The starting design is a 71-residue minibinder that meets its target, a D-aminoacyl-tRNA deacylase from Phycisphaerae, mainly through its first helix and its last strand.

Target sequence: MRAVIQRVEYAKLHLVDEQGQRALHTQIGIGLVVLLGIAADDAETDAKWIAGKIAHMRIFEDENQKMNLGALDHDPQGQVLVVPNFTVAGQAHKGRRPDFTGAMKPPEAEQLFERVCELIAGEGLEVQRGVFGGDMRVELVNDGPVTIVIESP

Starting binder sequence: METSRMDEKDYILLELKEWAYALASDLGLEAEEEEDEDGNPVFFYYNEDGELLMDVVLRFVDGRWVQELHV

Predicted complex (target, then binder):
């Protein structure tokens, strides 16, 4: 399971309808935007690993401008927006790992996406989510900028 | 501070562009930089098969760089 994580001042997610009209679906303030990619061989263990990292990683700055705080420890508390349908990249160029499995298919991918969101929320964070299979526009201001890519073992 | 330095606007834009290319490398994607009709930078991300997976537009709005991701 792979996530692209951005530290943001805010984010807004709009859905685009069949007529090309945008409607605000959800938003966060200070927090993390997570683009979540689910591979075909991903399981509950991958969801727990990704959710645990998102909840506890030291990505927020303390009073000395050092990244020593997690989202739970920051004031105001970091919010999380999880955006589904981030396509797992094909063959990984790093380490020459073959991708024989591809992306996880619905409905299992949607269930595992929902599970990641539940696990993050279970840590005590406010979680907003995109719409699985939706046409989405994510507006954000990157705080830093700070962007991290993580991948479950 | 009168020392020669980039405008904060231009400095942050440079960092965002460097991030946009680094993201492509980290994800194993091909990045193509274009401009929209208003001159805003746009990054298109392609897989190995040439399929467009994502785009990112950078706009300067109210004194800040705003990213818009199409996913």
């Amino acid at each position: 399971m792979r996530a692209v994580i951005q530290r943001v001042e805010y984010a807004k997610l709009h859905l685009v309808d069949e007529q090309g009209q945008r409607a605000l679906h959800t938003q966060i303030g200070i927090g993390l935007v997570v683009l979540l990619g689910i591979a075909a061989d991903d399981a509950e263990t991958d969801a727990k690993w990704i959710a645990g990292k998102i909840a506890h990683m030291r990505i927020f700055e303390d009073e000395n401008q050092k990244m020593n705080l997690g989202a739970l420890d920051h004031d105001p508390q970091g919010q999380v927006l999880v955006v589904p349908n981030f396509t797992v990249a094909g063959q990984a160029h790093k380490g020459r790992r073959p991708d024989f499995t591809g992306a996880m298919k619905p409905p299992e991918a949607e269930q595992l996406f929902e599970r990641v969101c539940e696990l993050i929320a279970g840590e005590g964070l406010e979680v907003q989510r995109g719409v699985f299979g939706g046409d989405m526009r994510v507006e954000l201001v990157n705080d830093g900028p700070v962007t991290i890519v993580i991948e479950s073992p | 501070m009168e020392t020669s330095r980039m405008d904060e606007k231009d400095y942050i834009l440079l960092e965002l562009k460097e991030w946009a290319y680094a993201l492509a490398s980290d994800l194993g994607l091909e990045a193509e930089e274009e401009e929209d009709e208003d001159g805003n930078p746009v990054f298109f991300y392609y897989n190995e098969d040439g399929e467009l997976l994502m785009d990112v537009v950078l706009r300067f709005v109210d004194g800040r760089w705003v990213q818009e991701l199409h996913v």

The binder's last strand pairs with a target strand, with backbone hydrogen bonds running from Gln67, Leu69 and Val71 to target Leu140, Val138 and Met136. Alongside, binder Arg64 and Glu68 form salt bridges with target Glu9 and Arg22. The helix lies across target Pro145, Thr147 and Val4. All structures here are computer models, and all effects on binding are predicted from them rather than measured.

## Variant 1: E48T, H70D, V71L

Set against the starting design, the E48T, H70D, V71L variant is indistinguishable in predicted binding. Binder position 48 exchanges contact with target His93 for a hydrogen bond to Lys94. The new Asp70 forms a salt bridge with target Arg137 but sits near the like-charged Asp135, effects that may cancel. Binder Leu71 preserves the backbone pairing. The starting design remains the current lead.

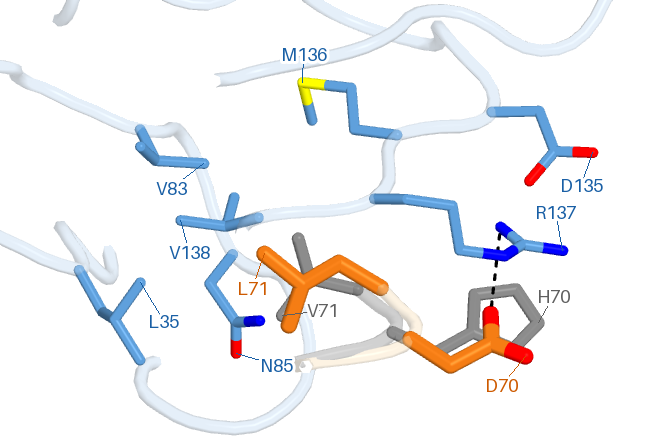
V71L and H70D near target Asp135, Met136 and Arg137, with old side chains gray, new ones orange and target residues blue. Throughout, dashed lines are the polar contacts of just the one model drawn; a bond that most other predictions lack is treated as absent in the text.

## Variant 2: D26Q, R64Q, V66A

The D26Q, R64Q, V66A variant is predicted to be a weaker binder than the current lead. Binder Gln26 gains contact with target Val149, but the salt bridge to target Glu9 disappears, and the small Ala66 no longer rests against target Glu139. The losses along the strand plausibly outweigh the gain.

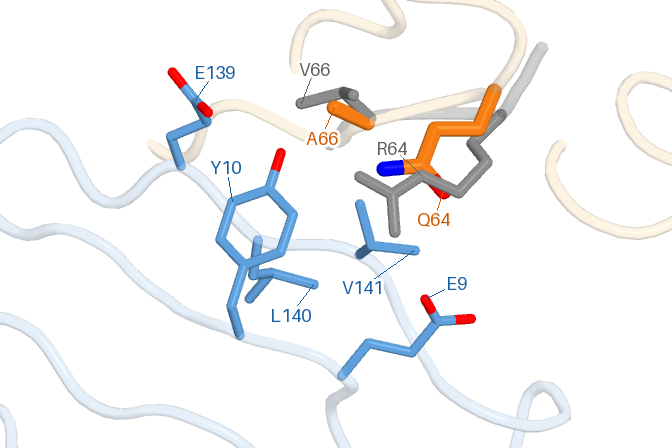
V66A and R64Q beside target Glu9, Glu139 and Val141.

## Variant 3: R64Q

After R64Q alone, the binder is expected to match the current lead in affinity. Glutamine replaces the salt bridge to target Glu9 with a hydrogen bond and leans on target Val141. The charge therefore seems dispensable, which points to V66A, D26Q or the combination as the source of the previous loss.

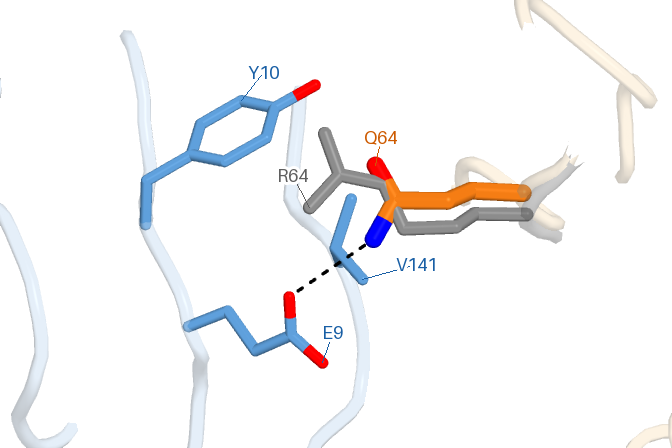
R64Q with target Glu9, Tyr10 and Val141.

## Variant 4: L23H, L27F, L69F

For L23H, L27F and L69F together, the computed verdict on binding is neutral. Binder His23 largely withdraws from target Val4, but binder Phe27 and Trp19 both lie against that residue, perhaps compensating. Trp19 gives up its hydrogen bond to target Thr147. Binder Phe69 keeps the strand pairing while losing contact with target Leu35.

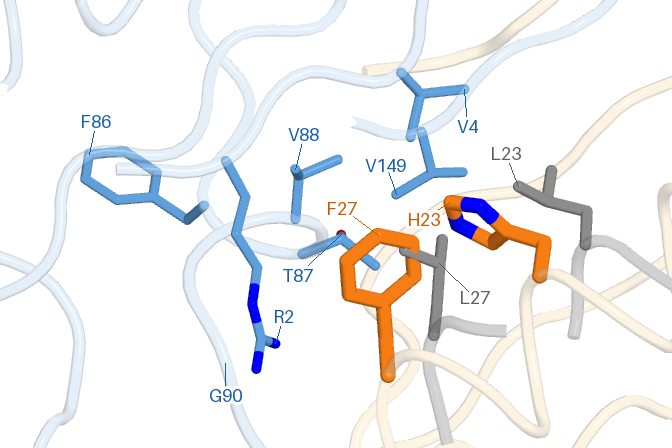
L27F and L23H near target Arg2, Val4 and Val88.

## Variant 5: E68D

Should E68D be adopted, the target is predicted to be held equally tightly. The shorter acid still reaches target Arg22 and, like binder Asp55, gains a salt bridge to target Arg137. Such pairs often yield little because their charges must shed water, and packing against target Phe86 is lost as well.

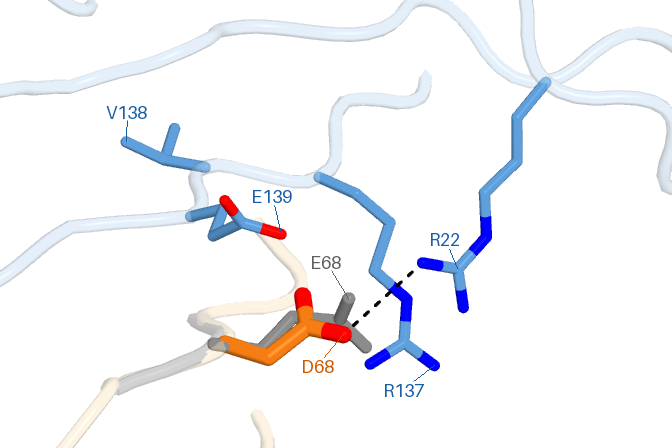
E68D with target Arg22 and Arg137.

## Variant 6: G28S, Q67M, V71R

Compared with the current lead, the G28S, Q67M, V71R variant is inferior in modelled binding. Binder Ser28 loses glycine's backbone hydrogen bond to target His93, while Met67 retains the contacts with target Leu140. Binder Arg71 reaches target Asn85 and Phe86, but placing a charge in these partly nonpolar surroundings may cost more than the contacts return.

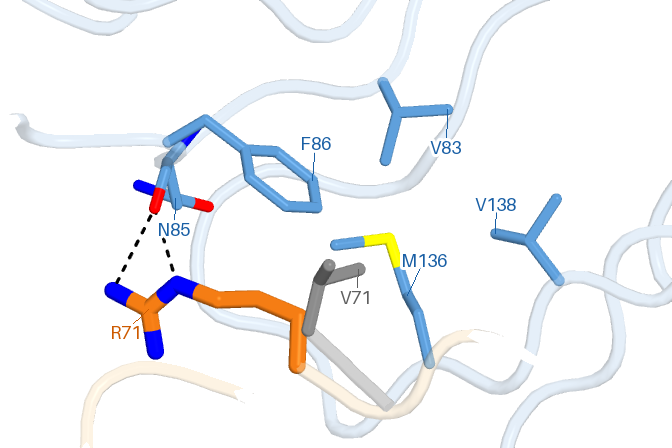
V71R among target Asn85, Phe86 and Met136.

## Variant 7: L29F, R64G, E68A

With L29F, R64G and E68A, the design is predicted to be a far weaker binder than the current lead. The salt bridges to target Glu9 and Arg22 both vanish, as does binder Trp19's hydrogen bond to target Thr147. Glycine may also loosen the strand. New contacts from binder Phe29 to target Thr87 and Gln91 apparently cannot compensate.

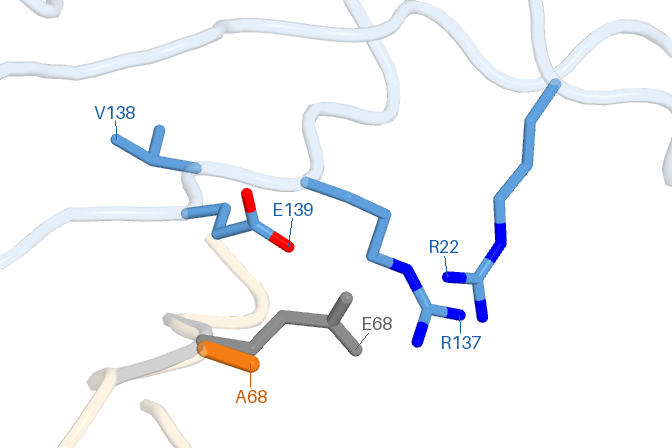
E68A near target Arg22, Val138 and Glu139.

## Variant 8: W19Q

After W19Q, the binder shows a predicted gain in affinity over the current lead. Tryptophan lies against target Gln6 and Thr147 and hydrogen-bonds to the latter. Glutamine keeps a bond to Thr147, settles against target Pro145 and adds a bond to its backbone. A flexible amide able to satisfy both polar partners probably suits this site better than a rigid ring. This variant becomes the current lead.

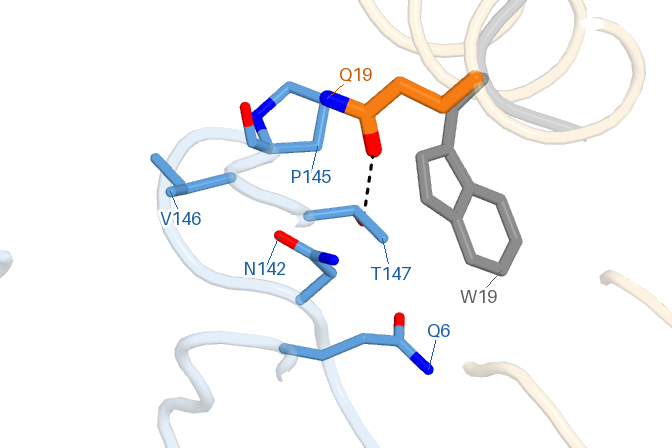
W19Q with target Gln6, Pro145 and Thr147.

## Variant 9: D26Y, Q67L, V71K

For D26Y, Q67L and V71K, the predicted effect on binding is strongly unfavorable. Binder Tyr26 gains packing against target Arg2 and Val149, and Leu67 stays paired with target Leu140. The Lys71 side chain shifts from target Met136 toward Asn85 and Phe86. As in variant 6, a positive charge at position 71 is a suspect, though neither variant isolates it.

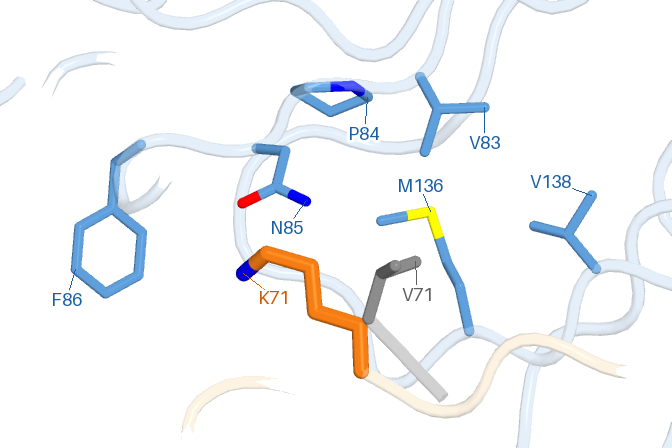
V71K near target Asn85, Phe86 and Met136.

## Variant 10: E15L, D55S, L58Y

With E15L, D55S and L58Y in place, the target is expected to be held more tightly. Binder Leu15 touches target Pro145 just as glutamate does, and positions 55 and 58 make no lasting target contact before or after. Binder Gln67 gains a hydrogen bond to target Gln6, but the contacts do not reveal which change matters. All three are carried forward in the current lead.

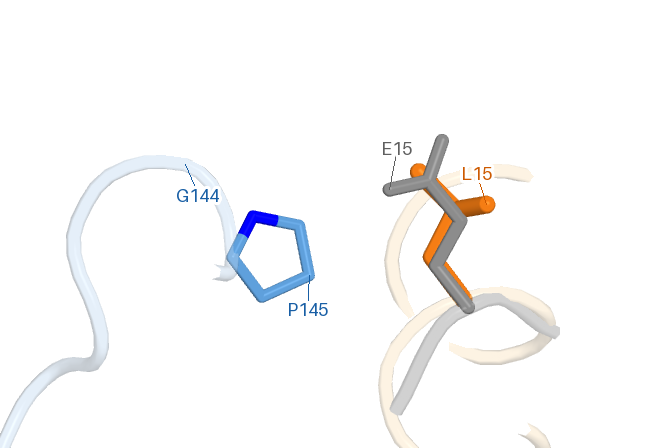
E15L beside target Gly144 and Pro145.

## Variant 11: L15K, H70V, V71L

Set against the current lead, the L15K, H70V, V71L variant has comparable predicted binding. Binder Lys15 still meets target Pro145, and Val70 stays against target Arg137 without histidine's hydrogen bond. Binder Leu71 loses side-chain contact with target Met136 but keeps the backbone bond, which may matter more.

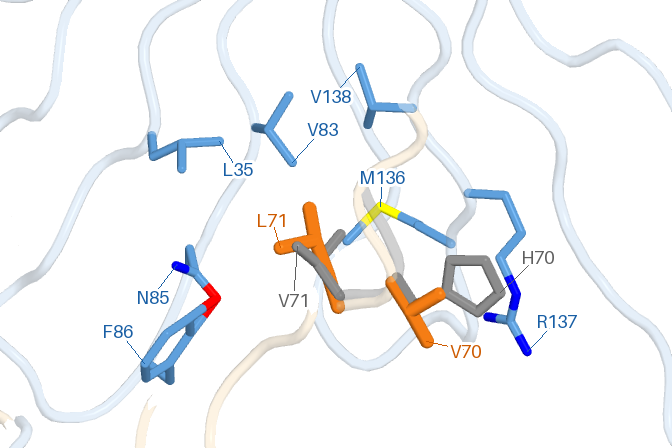
V71L and H70V with target Met136, Arg137 and Val138.

## Variant 12: L15K, L53M, V71L

The L15K, L53M, V71L variant is about level with the current lead in computed binding. Binder Lys15 and Leu71 behave as before. Binder Met53 rests on target Thr87 but lacks leucine's backbone hydrogen bond to it, suggesting that this bond contributes little.

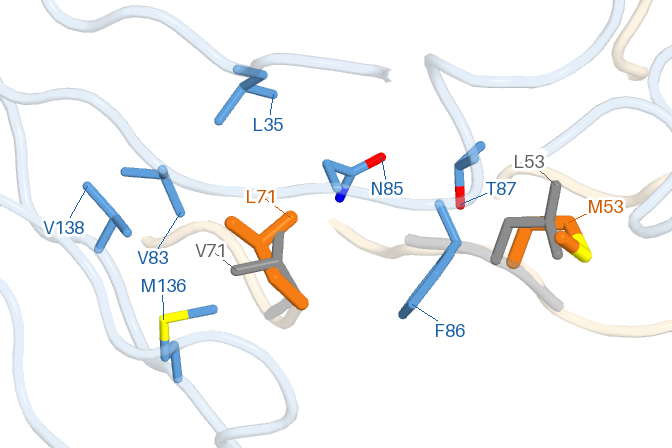
V71L and L53M near target Phe86, Thr87 and Met136.

## Variant 13: D26S, N47D, Q67M

After D26S, N47D and Q67M, predicted affinity is on a par with the current lead. Binder Ser26 and Asp47 only graze the target. Met67 forfeits the hydrogen bond to target Gln6 while keeping both packing and backbone pairing with target Leu140. This tolerance makes Q67M a less likely cause of the loss in variant 6.

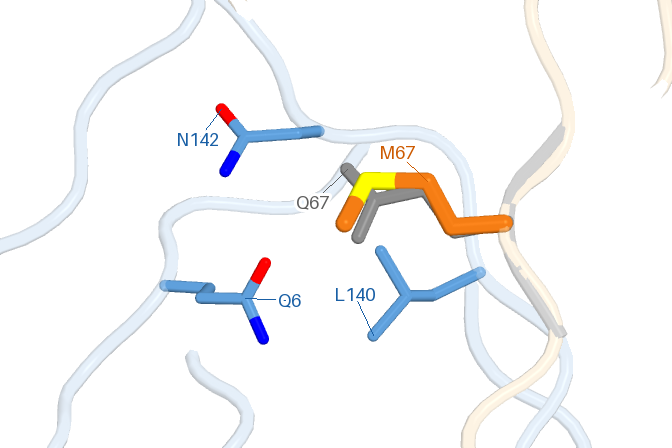
Q67M with target Gln6, Leu140 and Asn142.

## Variant 14: R64K

For R64K, the modelled verdict on binding is neutral. Lysine reproduces arginine's salt bridge to target Glu9 and its contact with target Val141. Together with variant 3, this suggests that several long polar side chains can serve here.

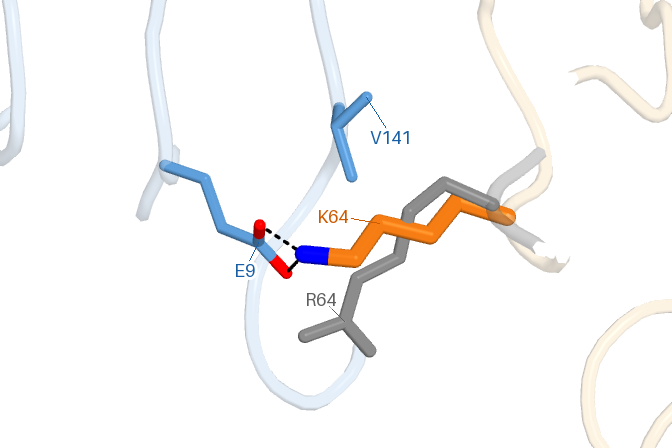
R64K beside target Glu9 and Val141.

## Variant 15: L23P

Should L23P be adopted, the target is predicted to be held far more weakly. Proline touches target Val149 in place of Val4, and binder Leu27 also leaves Val4. Lacking a backbone amide hydrogen, proline probably distorts the helix, which would explain why one change disturbs both positions.

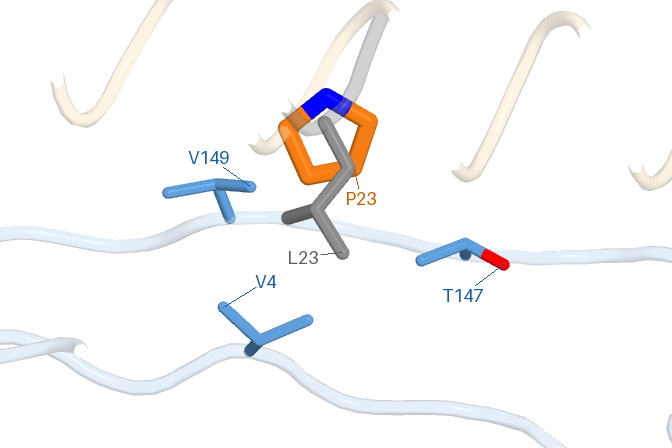
L23P with target Val4, Thr147 and Val149.

## Variant 16: L15K

The L15K variant cannot be told apart from the current lead in predicted binding. Lysine maintains the contact with target Pro145, presumably because its hydrocarbon stem can stand in for leucine against the ring.

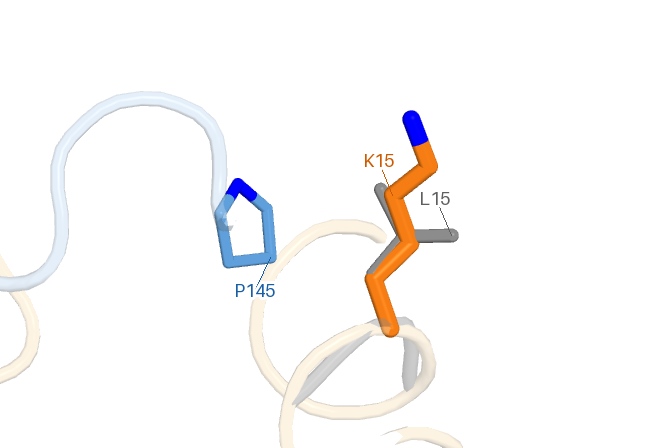
L15K beside target Pro145.

## Variant 17: H70V

The H70V variant is expected to bind about as well as the current lead. Valine cannot form histidine's side-chain hydrogen bond to target Arg137 but still lies against it, now joined by binder Glu68. Packing appears sufficient here, and valine is well suited to a strand.

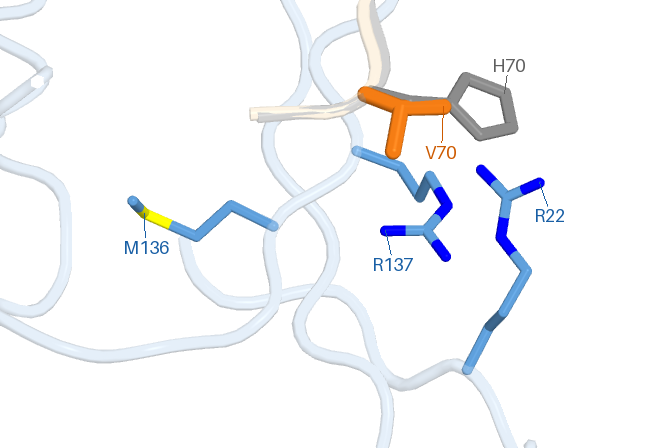
H70V near target Arg22, Met136 and Arg137.

## Variant 18: Q19N, L53S, V66I

After Q19N, L53S and V66I, the binder shows a predicted loss of affinity relative to the current lead. Binder Ser53 preserves the contacts with target Thr87, while Ile66 keeps target Glu139 but loses Val141. Binder Asn19, one methylene shorter than glutamine, bonds to neither target Pro145 nor Thr147. Its shorter reach is a likely cause, though it is not tested alone.

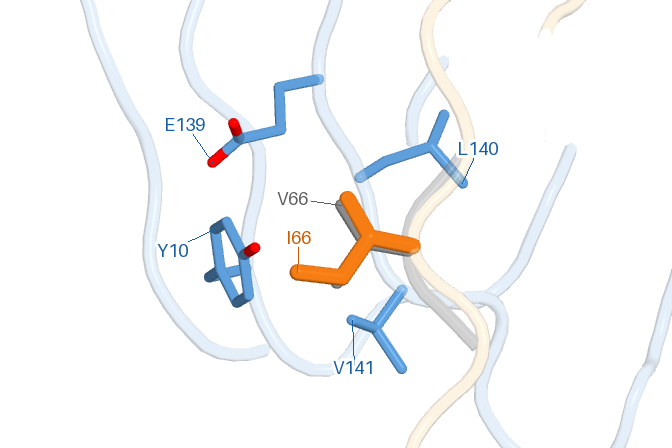
V66I with target Tyr10, Glu139 and Val141.

## Variant 19: L23N, W65R, L69F

For L23N, W65R and L69F, the computed verdict on binding is strongly unfavorable. Binder position 65 remains peripheral, and Phe69 retains leucine's contacts while adding target Gln6. Binder Asn23, polar and poorly suited to a helix, loses target Val4 and is the likeliest cause. In variant 4, histidine is tolerated here, possibly because aromatic neighbors help cover Val4.

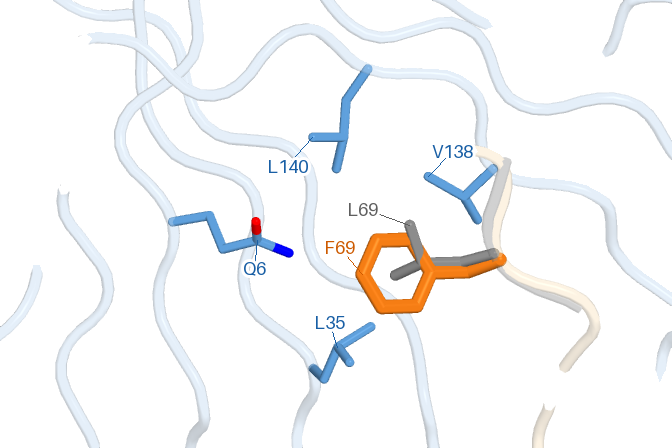
L69F among target Gln6, Leu35, Val138 and Leu140.

## What the target asks of a binder

The best design overall is variant 10, which carries E15L, W19Q, D55S and L58Y. It is predicted to bind far better than the starting design, and its interface is modelled with confidence.

Final binder sequence: METSRMDEKDYILLLLKEQAYALASDLGLEAEEEEDEDGNPVFFYYNEDGELLMSVVYRFVDGRWVQELHV

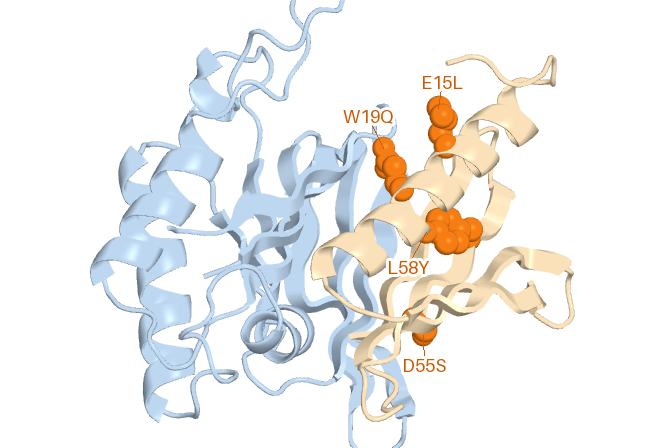
The whole final complex, with the target pale blue, the binder pale orange and side chains that differ from the start as orange spheres.

The predictions favor a binder that pairs a strand with target Met136, Val138 and Leu140 and lays an intact helix across target Val4 and Pro145. On the helix, the clearest preference is glutamine at position 19, long enough to hydrogen-bond to both target Thr147 and the Pro145 backbone. Nonpolar side chains at binder positions 23 and 27 cover target Val4, while position 15 accepts leucine or lysine.

Along the binder strand, the models favor a long polar residue at 64 facing target Glu9, valine at 66, an acid at 68 facing target Arg22, and nonpolar residues at 69 and 71. Positions 67 and 70 can do without their side-chain hydrogen bonds.

The predictions argue most directly against proline at binder position 23. On the less certain evidence of combined changes, they also disfavor asparagine at 19 or 23, alanine at 66, a positive charge at 71, and removing the polar side chains at 64 and 68 together.